# Mutating a nanobody against a bacterial SnoaL-like protein

The surface this nanobody covers on its target, a bacterial SnoaL-like domain-containing protein, consists of beta strands and neighbouring loops. Valine, leucine and proline side chains form nonpolar patches among several glutamates and a few basic residues.

Target sequence: MTVPTGPGDLAAVVDRLAIDDVLSSYAAGLDAQDWRLWRSIFVPEVVFDMQSVHGRPPVLEEIDKTVSVIRVQFAGFRATQHVIVNRRHTIEGDRAQVLATMQAWHWFDERCYTMFGYYDDKLVRTAEGWRLAEVQLNLTRTDGDPAVMKDAWRRGKELIANV

Starting nanobody sequence: QVQLQESGGGLVQPGGSLRLSCAASGLSFAIYIRSWYRQAPGKERELVATTVTGTDFKQYADSVKGRFTISRDNAKNTVSLQMNSLKPEDTAVYYCNLRVFRGGSKLHYWGQGTQVTVSS

Computed backbone of the complex, before any changes:
């Protein structure tokens, strides 16, 4: 890794740090259930490619709809923890791609479901900073009881309906 | 000022092909959602195909899957719709659409439309 020596090199470093902050906020927003923070890291319509999870093709989705759905499921977990590391950036002008290792624990009471894999994400530079335009999750392995995910969804629906 | 210009419409026999193009000018946005819509007489405008710049994403209406292909030429700011195996039901005015995001708001831009007529 070379030390930056001019304005162009410094801009690339600033961009890498800013993109890393977006990915950190992705994890922090989910685990703290801070939906304002989590929503803020996306463009208004986002490509979600979760084919490795459920076999269905990628979708273009309003981010507010995505938040309204996942906040229900997350309300049903006892806890979650997302770790996003080993980031590798490709930055070209106002567009970026990031490969990042991910591991995520999901607890329903004492049961845990763990996902292992990596993100292959795409970002764009906006007037307000870098934002996620595509999230691609590539699962390589899972461990524990997958019913945790369904149980969290069911309990979350019950909890939101009583509010 | 963003302007969109469609071309490539016309009259074609069933089973034929046409290629629509939409050139865009005045773009200053980082991301563009490019879509084709169509409107047949007496019907509501319907989404036909969508692509997102900066991604490989493509999505099609069920009625055109396997027959239509959306593509981009980013250097020319052009999106195209290759329409194969055309049917009379595909007869419509086709509009290109551009969606962009500014300050959290979505902005839509529309072309004037190009007529596609499929008849013997």
């Amino acid at each position: 890794m070379t030390v930056p020596t001019g304005p162009g090199d410094l801009a690339a470093v600033v961009d890498r740090l800013a993109i890393d902050d977006v990915l950190s906020s992705y994890a922090a927003g989910l685990d703290a259930q801070d939906w304002r923070l989590w929503r803020s890291i996306f463009v208004p319509e986002v490509v979600f490619d979760m084919q490795s999870v459920h076999g269905r093709p990628p979708v273009l989705e309003e981010i507010d709809k995505t938040v309204s759905v996942i906040r229900v499921q997350f309300a049903g977990f006892r806890a979650t923890q997302h770790v996003i590391v080993n980031r590798r950036h490709t930055i070209e002008g106002d567009r970026a791609q990031v490969l990042a290792t991910m591991q995520a624990w999901h607890w329903f009471d004492e049961r845990c479901y763990t996902m292992f894999g990596y993100y292959d994400d795409k970002l764009v530079r906006t007037a307000e900073g870098w934002r996620l335009a595509e999230v691609q999750l590539n699962l390589t392995r899972t461990d524990g009881d997958p019913a945790v995910m369904k149980d969290a969804w069911r309990r979350g629906k019950e909890l939101i309906a009583n509010v | 000022q963003v302007q969109l210009q469609e071309s490539g419409g016309g009259l074609v026999q069933p089973g034929g092909s046409l290629r629509l193009s939409c050139a865009a000018s005045g773009l200053s946005f980082a991301i563009y959602i490019r879509s084709w819509y169509r409107q047949a007489p007496g019907k509501e405008r319907e989404l036909v195909a969508t692509t997102v710049t900066g991604t490989d994403f493509k999505q099609y209406a069920d009625s055109v899957k396997g027959r239509f292909t959306i593509s981009r030429d980013n250097a020319k700011n052009t999106v195209s719709l290759q329409m194969n195996s055309l049917k009379p039901e595909d007869t419509a005015v086709y509009y290109c659409n551009l969606r962009v995001f500014r300050g959290g708001s979505k902005l839509h831009y529309w072309g004037q439309g190009t007529q596609v007529t499929v008849s013997s």

All structures and binding effects described here are computed predictions, with no experimental measurement behind them. Numbering is sequential along each chain, without an antibody scheme.

At the start, the binder's CDR1 loop touches target Glu45, Leu60 and Val124. CDR2 lies across target Val47 and Pro58 to Leu60, while CDR3 covers Val43 and Pro44 and forms salt bridges with Glu45 and Glu62. Each mutant is built from and compared with the reference, the best design so far.

## I31R/I33G/V52F

Binder Ile31 rests on target Val124, Ile33 on Glu45 and Leu60, and Val52 on Val47 and Leu60. The mutant is predicted to bind far worse and is dropped. It has no reliable pose, but added charge, a missing side chain and extra bulk could each disturb this largely nonpolar fit.

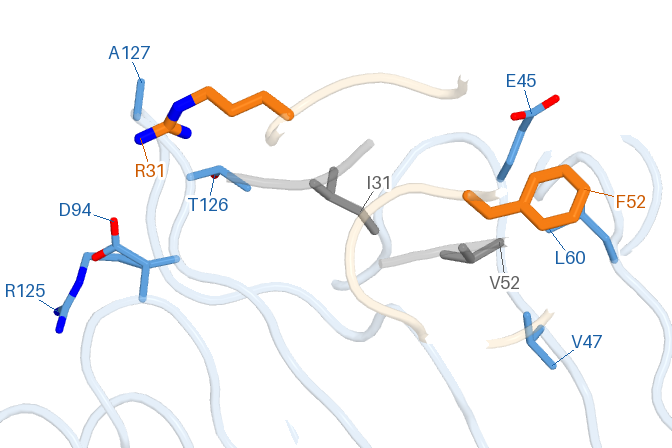
V52F and I31R near target Val47, Leu60 and Arg125, with old side chains gray, new ones orange and target residues blue. Each close-up shows one of several predicted models, with close polar atoms joined by dashes; some don't hold up in repeat predictions, and the text doesn't count them.

## G54E/K106L

Binder Gly54 grazes target Arg95 and Lys122, and binder Lys106 forms salt bridges with target Glu45 and Glu62. Predicted affinity decreases sharply, so the reference stays. The mutant cannot be placed confidently, perhaps because leucine offers the glutamates no opposite charge, though G54E may contribute.

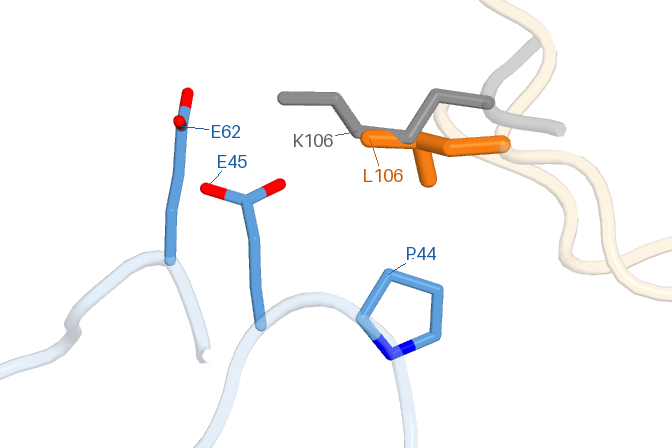
K106L beside target Pro44, Glu45 and Glu62.

## T55S/F101I/G104S

Binder Thr55 contacts target Lys122 and Glu134, Phe101 covers target Val43, Pro44 and Glu45, and Gly104 skims target Pro44 and Glu128. The mutant ranks about the same and is not adopted. Ser55 hydrogen-bonds to Glu134, Ile101 keeps Val43 and Pro44, and Ser104 makes a backbone hydrogen bond with Glu128. The new bonds may offset the lost packing.

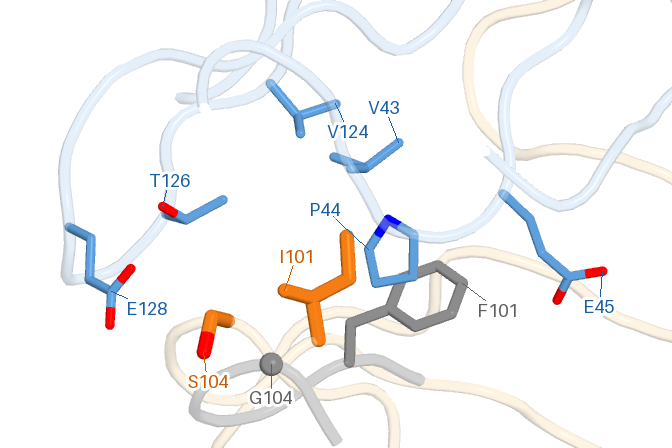
F101I and G104S near target Val43, Pro44, Glu45 and Glu128.

## T55S/F101I/K106E

Binder Thr55, against target Lys122 and Glu134, and Phe101, over target Val43 to Glu45, change again, along with the salt-bridging Lys106. The result is a large predicted loss, and the reference stands. No dependable pose emerges. Since the previous mutant tolerates T55S and F101I, the likely cause is Glu106 repelling target Glu45 and Glu62.

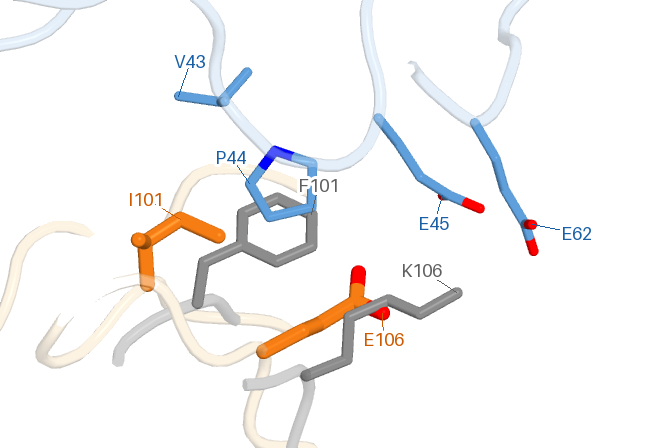
F101I and K106E with target Val43, Pro44, Glu45 and Glu62.

## R99D/K106E

Binder Arg99 and Lys106 both pair with target Glu45, and Lys106 also with target Glu62. Reversing both charges is expected to hurt greatly, and neither mutation is kept. The pose is uncertain, but two carboxylates facing an acidic patch would plausibly turn attraction into repulsion.

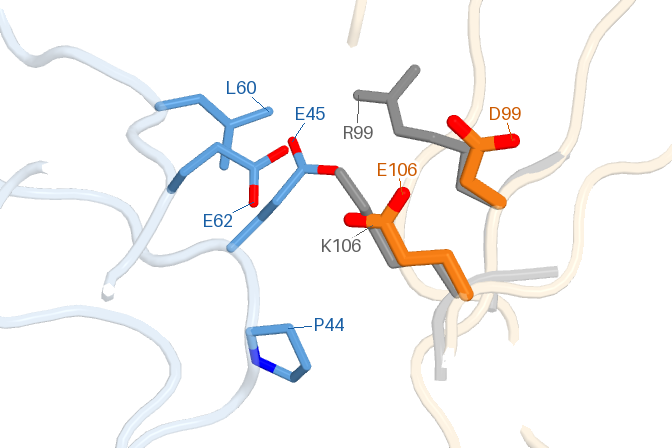
K106E and R99D overlaid on the reference pose, near target Glu45 and Glu62.

## I33Y/G104N

Binder Ile33 sits on target Glu45 and Leu60, while binder Gly104 brushes target Pro44 and Glu128. Predicted affinity is essentially unchanged, and the reference remains. Tyr33 retains both contacts and hydrogen-bonds to the Glu45 backbone, whereas Asn104 finds no steady partner. Packing lost at target Val43, Val47 and Glu134 may cancel the new bond's benefit.

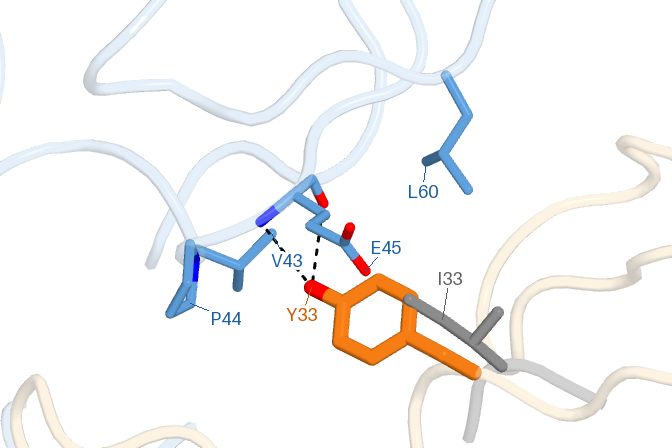
I33Y beside target Glu45 and Leu60.

## A30Q/G54D/F57I

Binder Ala30 just reaches target Arg125, and Gly54 grazes target Arg95 and Lys122. Binder Phe57 spreads over target Val47, Pro58, Val59 and Leu60. This mutant ranks far lower and is discarded. Without a trustworthy pose, removal of the broad aromatic ring is only a suspected cause.

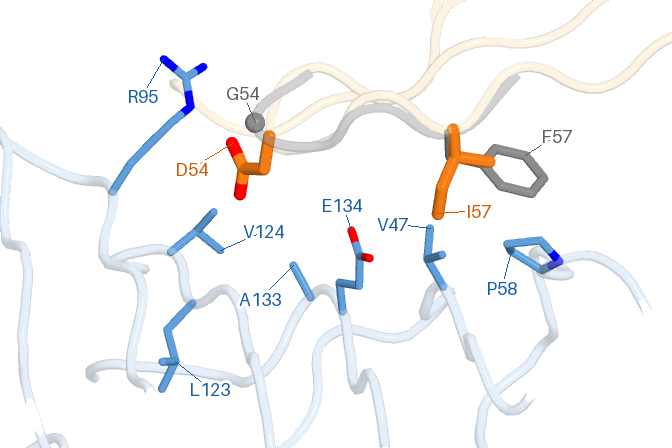
F57I and G54D overlaid on the reference pose, near target Val47, Pro58 and Arg95.

## V52F/D56N/R99N

Binder Val52 contacts target Val47 and Leu60, Asp56 lightly meets target Glu134, and Arg99 pairs with target Glu45. Binding is predicted to be much worse, leaving the reference in place. No convincing pose is found. Asparagine cannot keep the salt bridge, and phenylalanine may crowd the space valine fills.

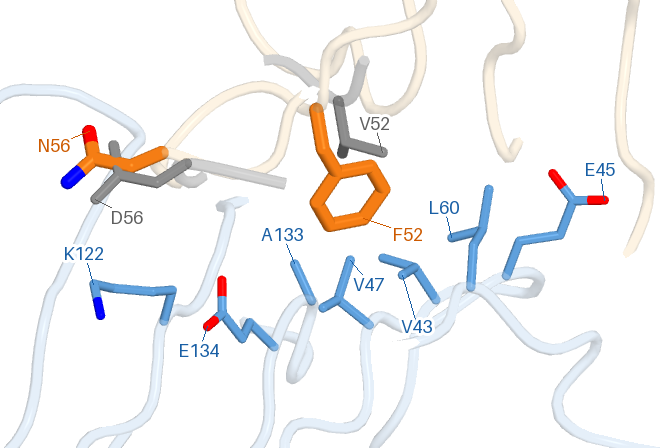
V52F and D56N near target Val47, Leu60 and Glu134.

## I31L/T53S/G104S

Binder Ile31 lies against target Val124. Binder Thr53 only brushes target Arg95, as Gly104 does target Pro44 and Glu128. The mutant is predicted to bind better and becomes the reference.

Leu31 reaches target Val43 as well as Val124, while both serines make only faint contacts. Leucine branches farther from the backbone than isoleucine, which may help it span the two valines, although its effect is not isolated.

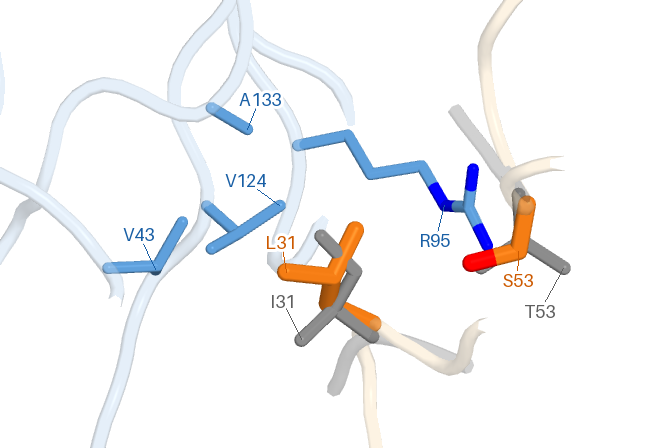
I31L and T53S with target Val43, Arg95 and Val124.

## T55S/R102D/S105T

Binder Thr55 now only skims target Lys122 and Glu134, and binder Arg102 and Ser105 have no lasting contact. Predicted affinity increases, and all three mutations carry forward.

Ser55 hydrogen-bonds to Glu134, Asp102 grazes target Ala127, and Thr105 grazes target Pro44. Elsewhere, the binder gains packing on target Val124 and Glu45 and a backbone hydrogen bond with Lys122, while its Val52 leaves target Val47. A hydroxyl suits a carboxylate, but T55S also appears in an earlier neutral mutant, so the gain may depend on the combination.

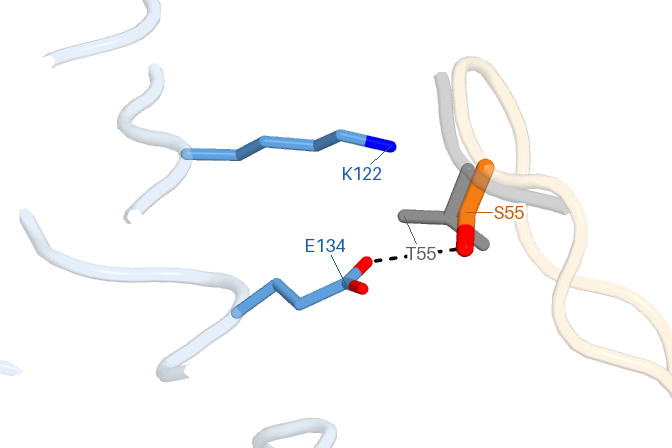
T55S beside target Lys122 and Glu134.

## F29G/A30P/R34M/D56R

Of these binder residues, only Ala30 steadily engages the target, touching its Asp94 and Val124 and making a backbone hydrogen bond with its Arg95. The mutant ranks higher and takes over as the reference.

Pro30 keeps those contacts, Arg56 just reaches target Lys122, and Gly29 and Met34 have no steady partners. Binder Phe101 loses target Val43. These contacts do not explain the gain, though proline and glycine may favor a suitable CDR1 shape.

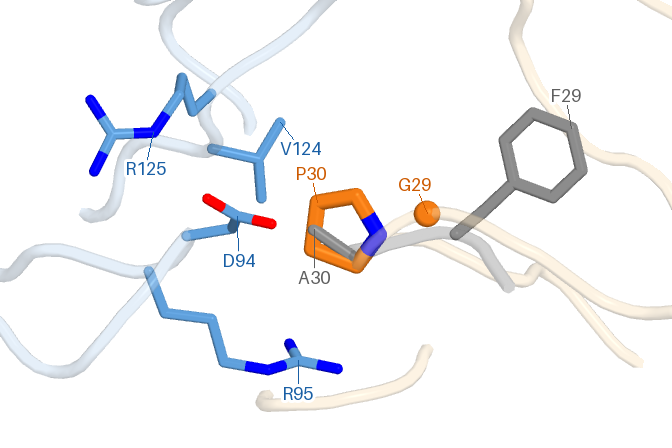
A30P and F29G near target Asp94, Arg95 and Val124.

## S53F/F57L/R99F/S104T

Binder Ser53 has a backbone hydrogen bond with target Arg95, and Phe57 covers target Val47 and Pro58 to Leu60. Binder Arg99 pairs with target Glu45, and Ser104 skims target Pro44 and Glu128. A large predicted loss rules this set out.

Phe53 adds packing against Arg95, Leu57 keeps the ring's partners, and Thr104 rests on Glu128. Phe99 touches Pro44 and Glu45 but forms no salt bridge. Covering a carboxylate while removing one of its counter-charges may be costly, however plentiful the contacts.

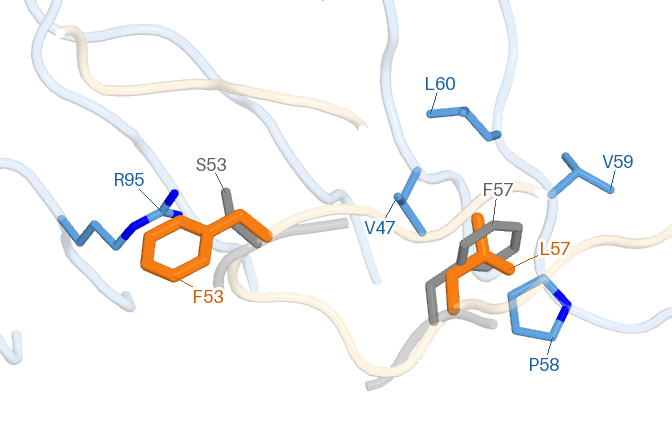
F57L and S53F with target Val47, Pro58, Leu60 and Arg95.

## P30K/I33V/F57L/F101E

Binder Pro30 meets target Asp94, Arg95 and Val124, Ile33 and Phe57 share target Leu60, and Phe101 covers target Pro44 and Glu45. Predicted affinity decreases steeply, and the reference holds. The pose is unresolved. Smaller side chains may loosen the packing, and Glu101 would bring negative charge close to Glu45.

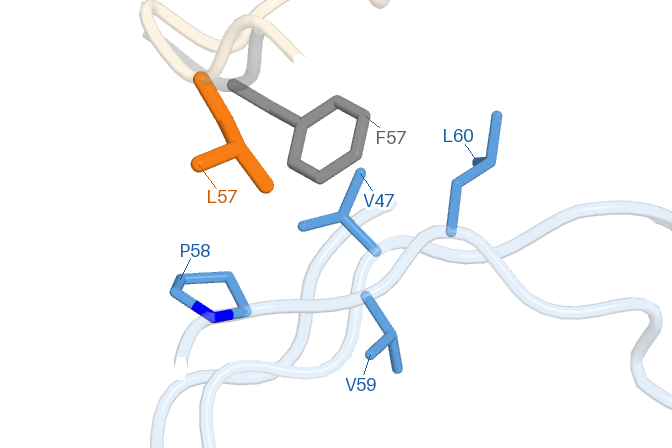
F57L overlaid on the reference pose, against target Val47, Pro58, Val59 and Leu60.

## P30I/T50M/S55R/R99L

Binder Pro30 sits by target Asp94, Arg95 and Val124, and Thr50 grazes target Leu60. Binder Ser55 bonds to target Glu134, and Arg99 to target Glu45. The mutant ranks much lower and is set aside. It lacks a reliable pose, and losing the Arg99 salt bridge or the Ser55 hydroxyl could be responsible.

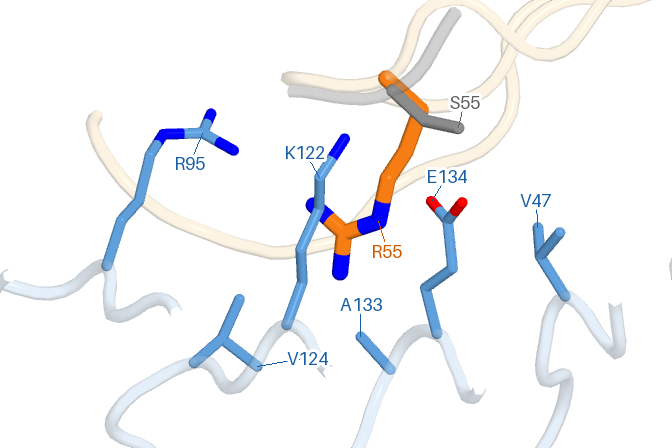
S55R overlaid on the reference pose, near target Arg95, Lys122 and Glu134.

## Y32N/F101I

Binder Tyr32 has no steady contact, and binder Phe101 lies on target Pro44 and Glu45. The pair is expected to help and joins the reference.

Ile101 trades Glu45 for target Val43, plausibly a better match for an aliphatic side chain. Asn32 has no steady partner, yet CDR1 shifts: Pro30 moves from target Asp94 and Val124 to Arg125 and Thr126, and Leu31 leaves Val124. Binder Ser53 gains a hydrogen bond to target Arg95. Because F101I also occurs in a neutral mutant, any benefit may depend on its surroundings.

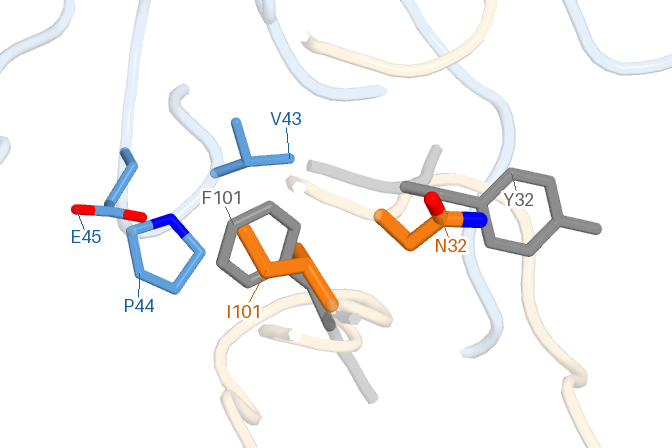
F101I and Y32N with target Val43, Pro44 and Glu45.

## I33K/G103H/K106R

Binder Ile33 contacts target Glu45 and Leu60, Gly103 skims the target loops around Pro44 and Glu128, and Lys106 bridges target Glu45 and Glu62. The mutant is predicted to bind far worse and is not retained. Its placement is uncertain. Arginine preserves charge but changes shape, Lys33 may suit Leu60 poorly, and histidine may not fit where glycine does.

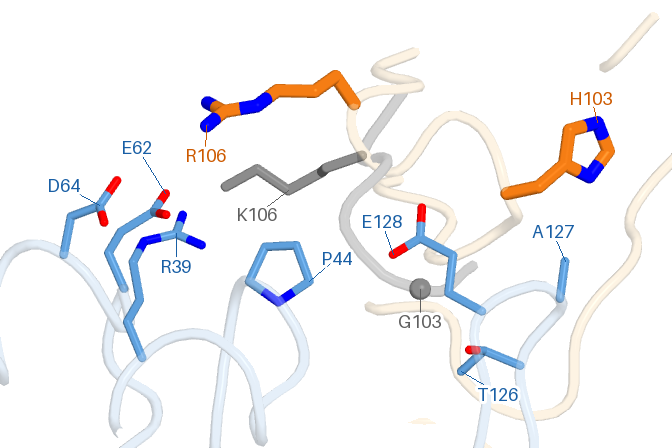
K106R and G103H overlaid on the reference pose, near target Pro44, Glu62 and Glu128.

## L31F/G54T/F57I

Binder Leu31 touches target Val43, Gly54 brushes target Arg95, and Phe57 spans target Val47 and Pro58 to Leu60. The predicted loss is large, so the reference is kept.

Phe31 adds target Val124 and Ala133, and Thr54 makes a backbone hydrogen bond with target Lys122. However, Ile57 misses Leu60, and binder Ser53 loses its backbone bond with Arg95. These losses may outweigh the additions.

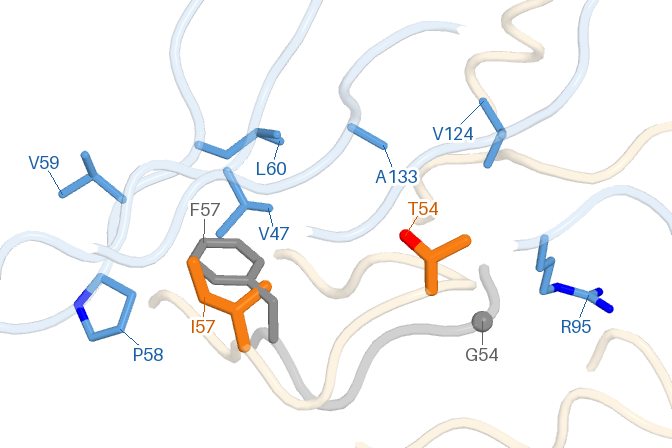
F57I and G54T near target Val47, Pro58, Leu60 and Arg95.

## I33L/T50I/F57N

Binder Ile33, Thr50 and Phe57 converge on target Leu60, with Thr50 touching only lightly. This combination ranks far lower and is dropped. No firm pose results, possibly because small, polar asparagine cannot replace a ring on the nonpolar patch.

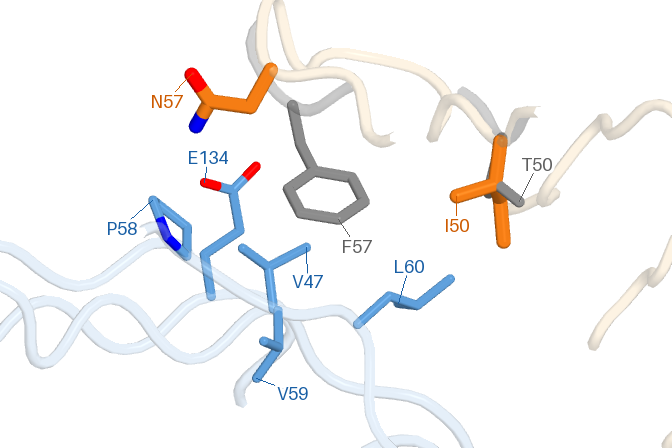
F57N and T50I overlaid on the reference pose, near target Val47, Pro58, Val59 and Leu60.

## The final design and what the target favors

The best design is the reference reached with Y32N/F101I. It carries F29G/A30P/I31L/Y32N/R34M/T53S/T55S/D56R/F101I/R102D/G104S/S105T and is predicted to bind far better than the start, with a confidently modelled interface.

Final sequence: QVQLQESGGGLVQPGGSLRLSCAASGLSGPLNIMSWYRQAPGKERELVATTVSGSRFKQYADSVKGRFTISRDNAKNTVSLQMNSLKPEDTAVYYCNLRVIDGSTKLHYWGQGTQVTVSS

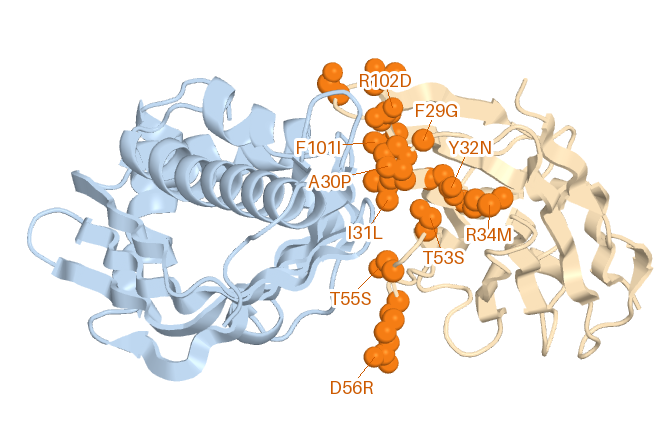
The final complex, with the target pale blue, the binder pale orange and side chains that differ from the start as orange spheres.

The predictions favor positive charge facing target Glu45 and Glu62, supplied by binder Arg99 and Lys106, and an aromatic binder Phe57 over target Val47 and Pro58 to Leu60. Every mutant altering one of these three ranks far lower, although always with other mutations present.

Around them, the predictions favor aliphatic binder residues: Ile33 and Val52 against target Leu60, and Leu31 and Ile101 against target Val43. Tyrosine appears tolerated at position 33. Polar binder residues complete the modelled interface with hydrogen bonds, Ser53 to target Arg95, Ser55 to Glu134, Ser104 to Glu128, and Gln59 and Asp102 to the backbones of target Leu60 and Ala127.

The changes to avoid, on these predictions, are neutral or acidic residues at binder positions 99 and 106, smaller side chains at 57, and probably a bulky ring at 52.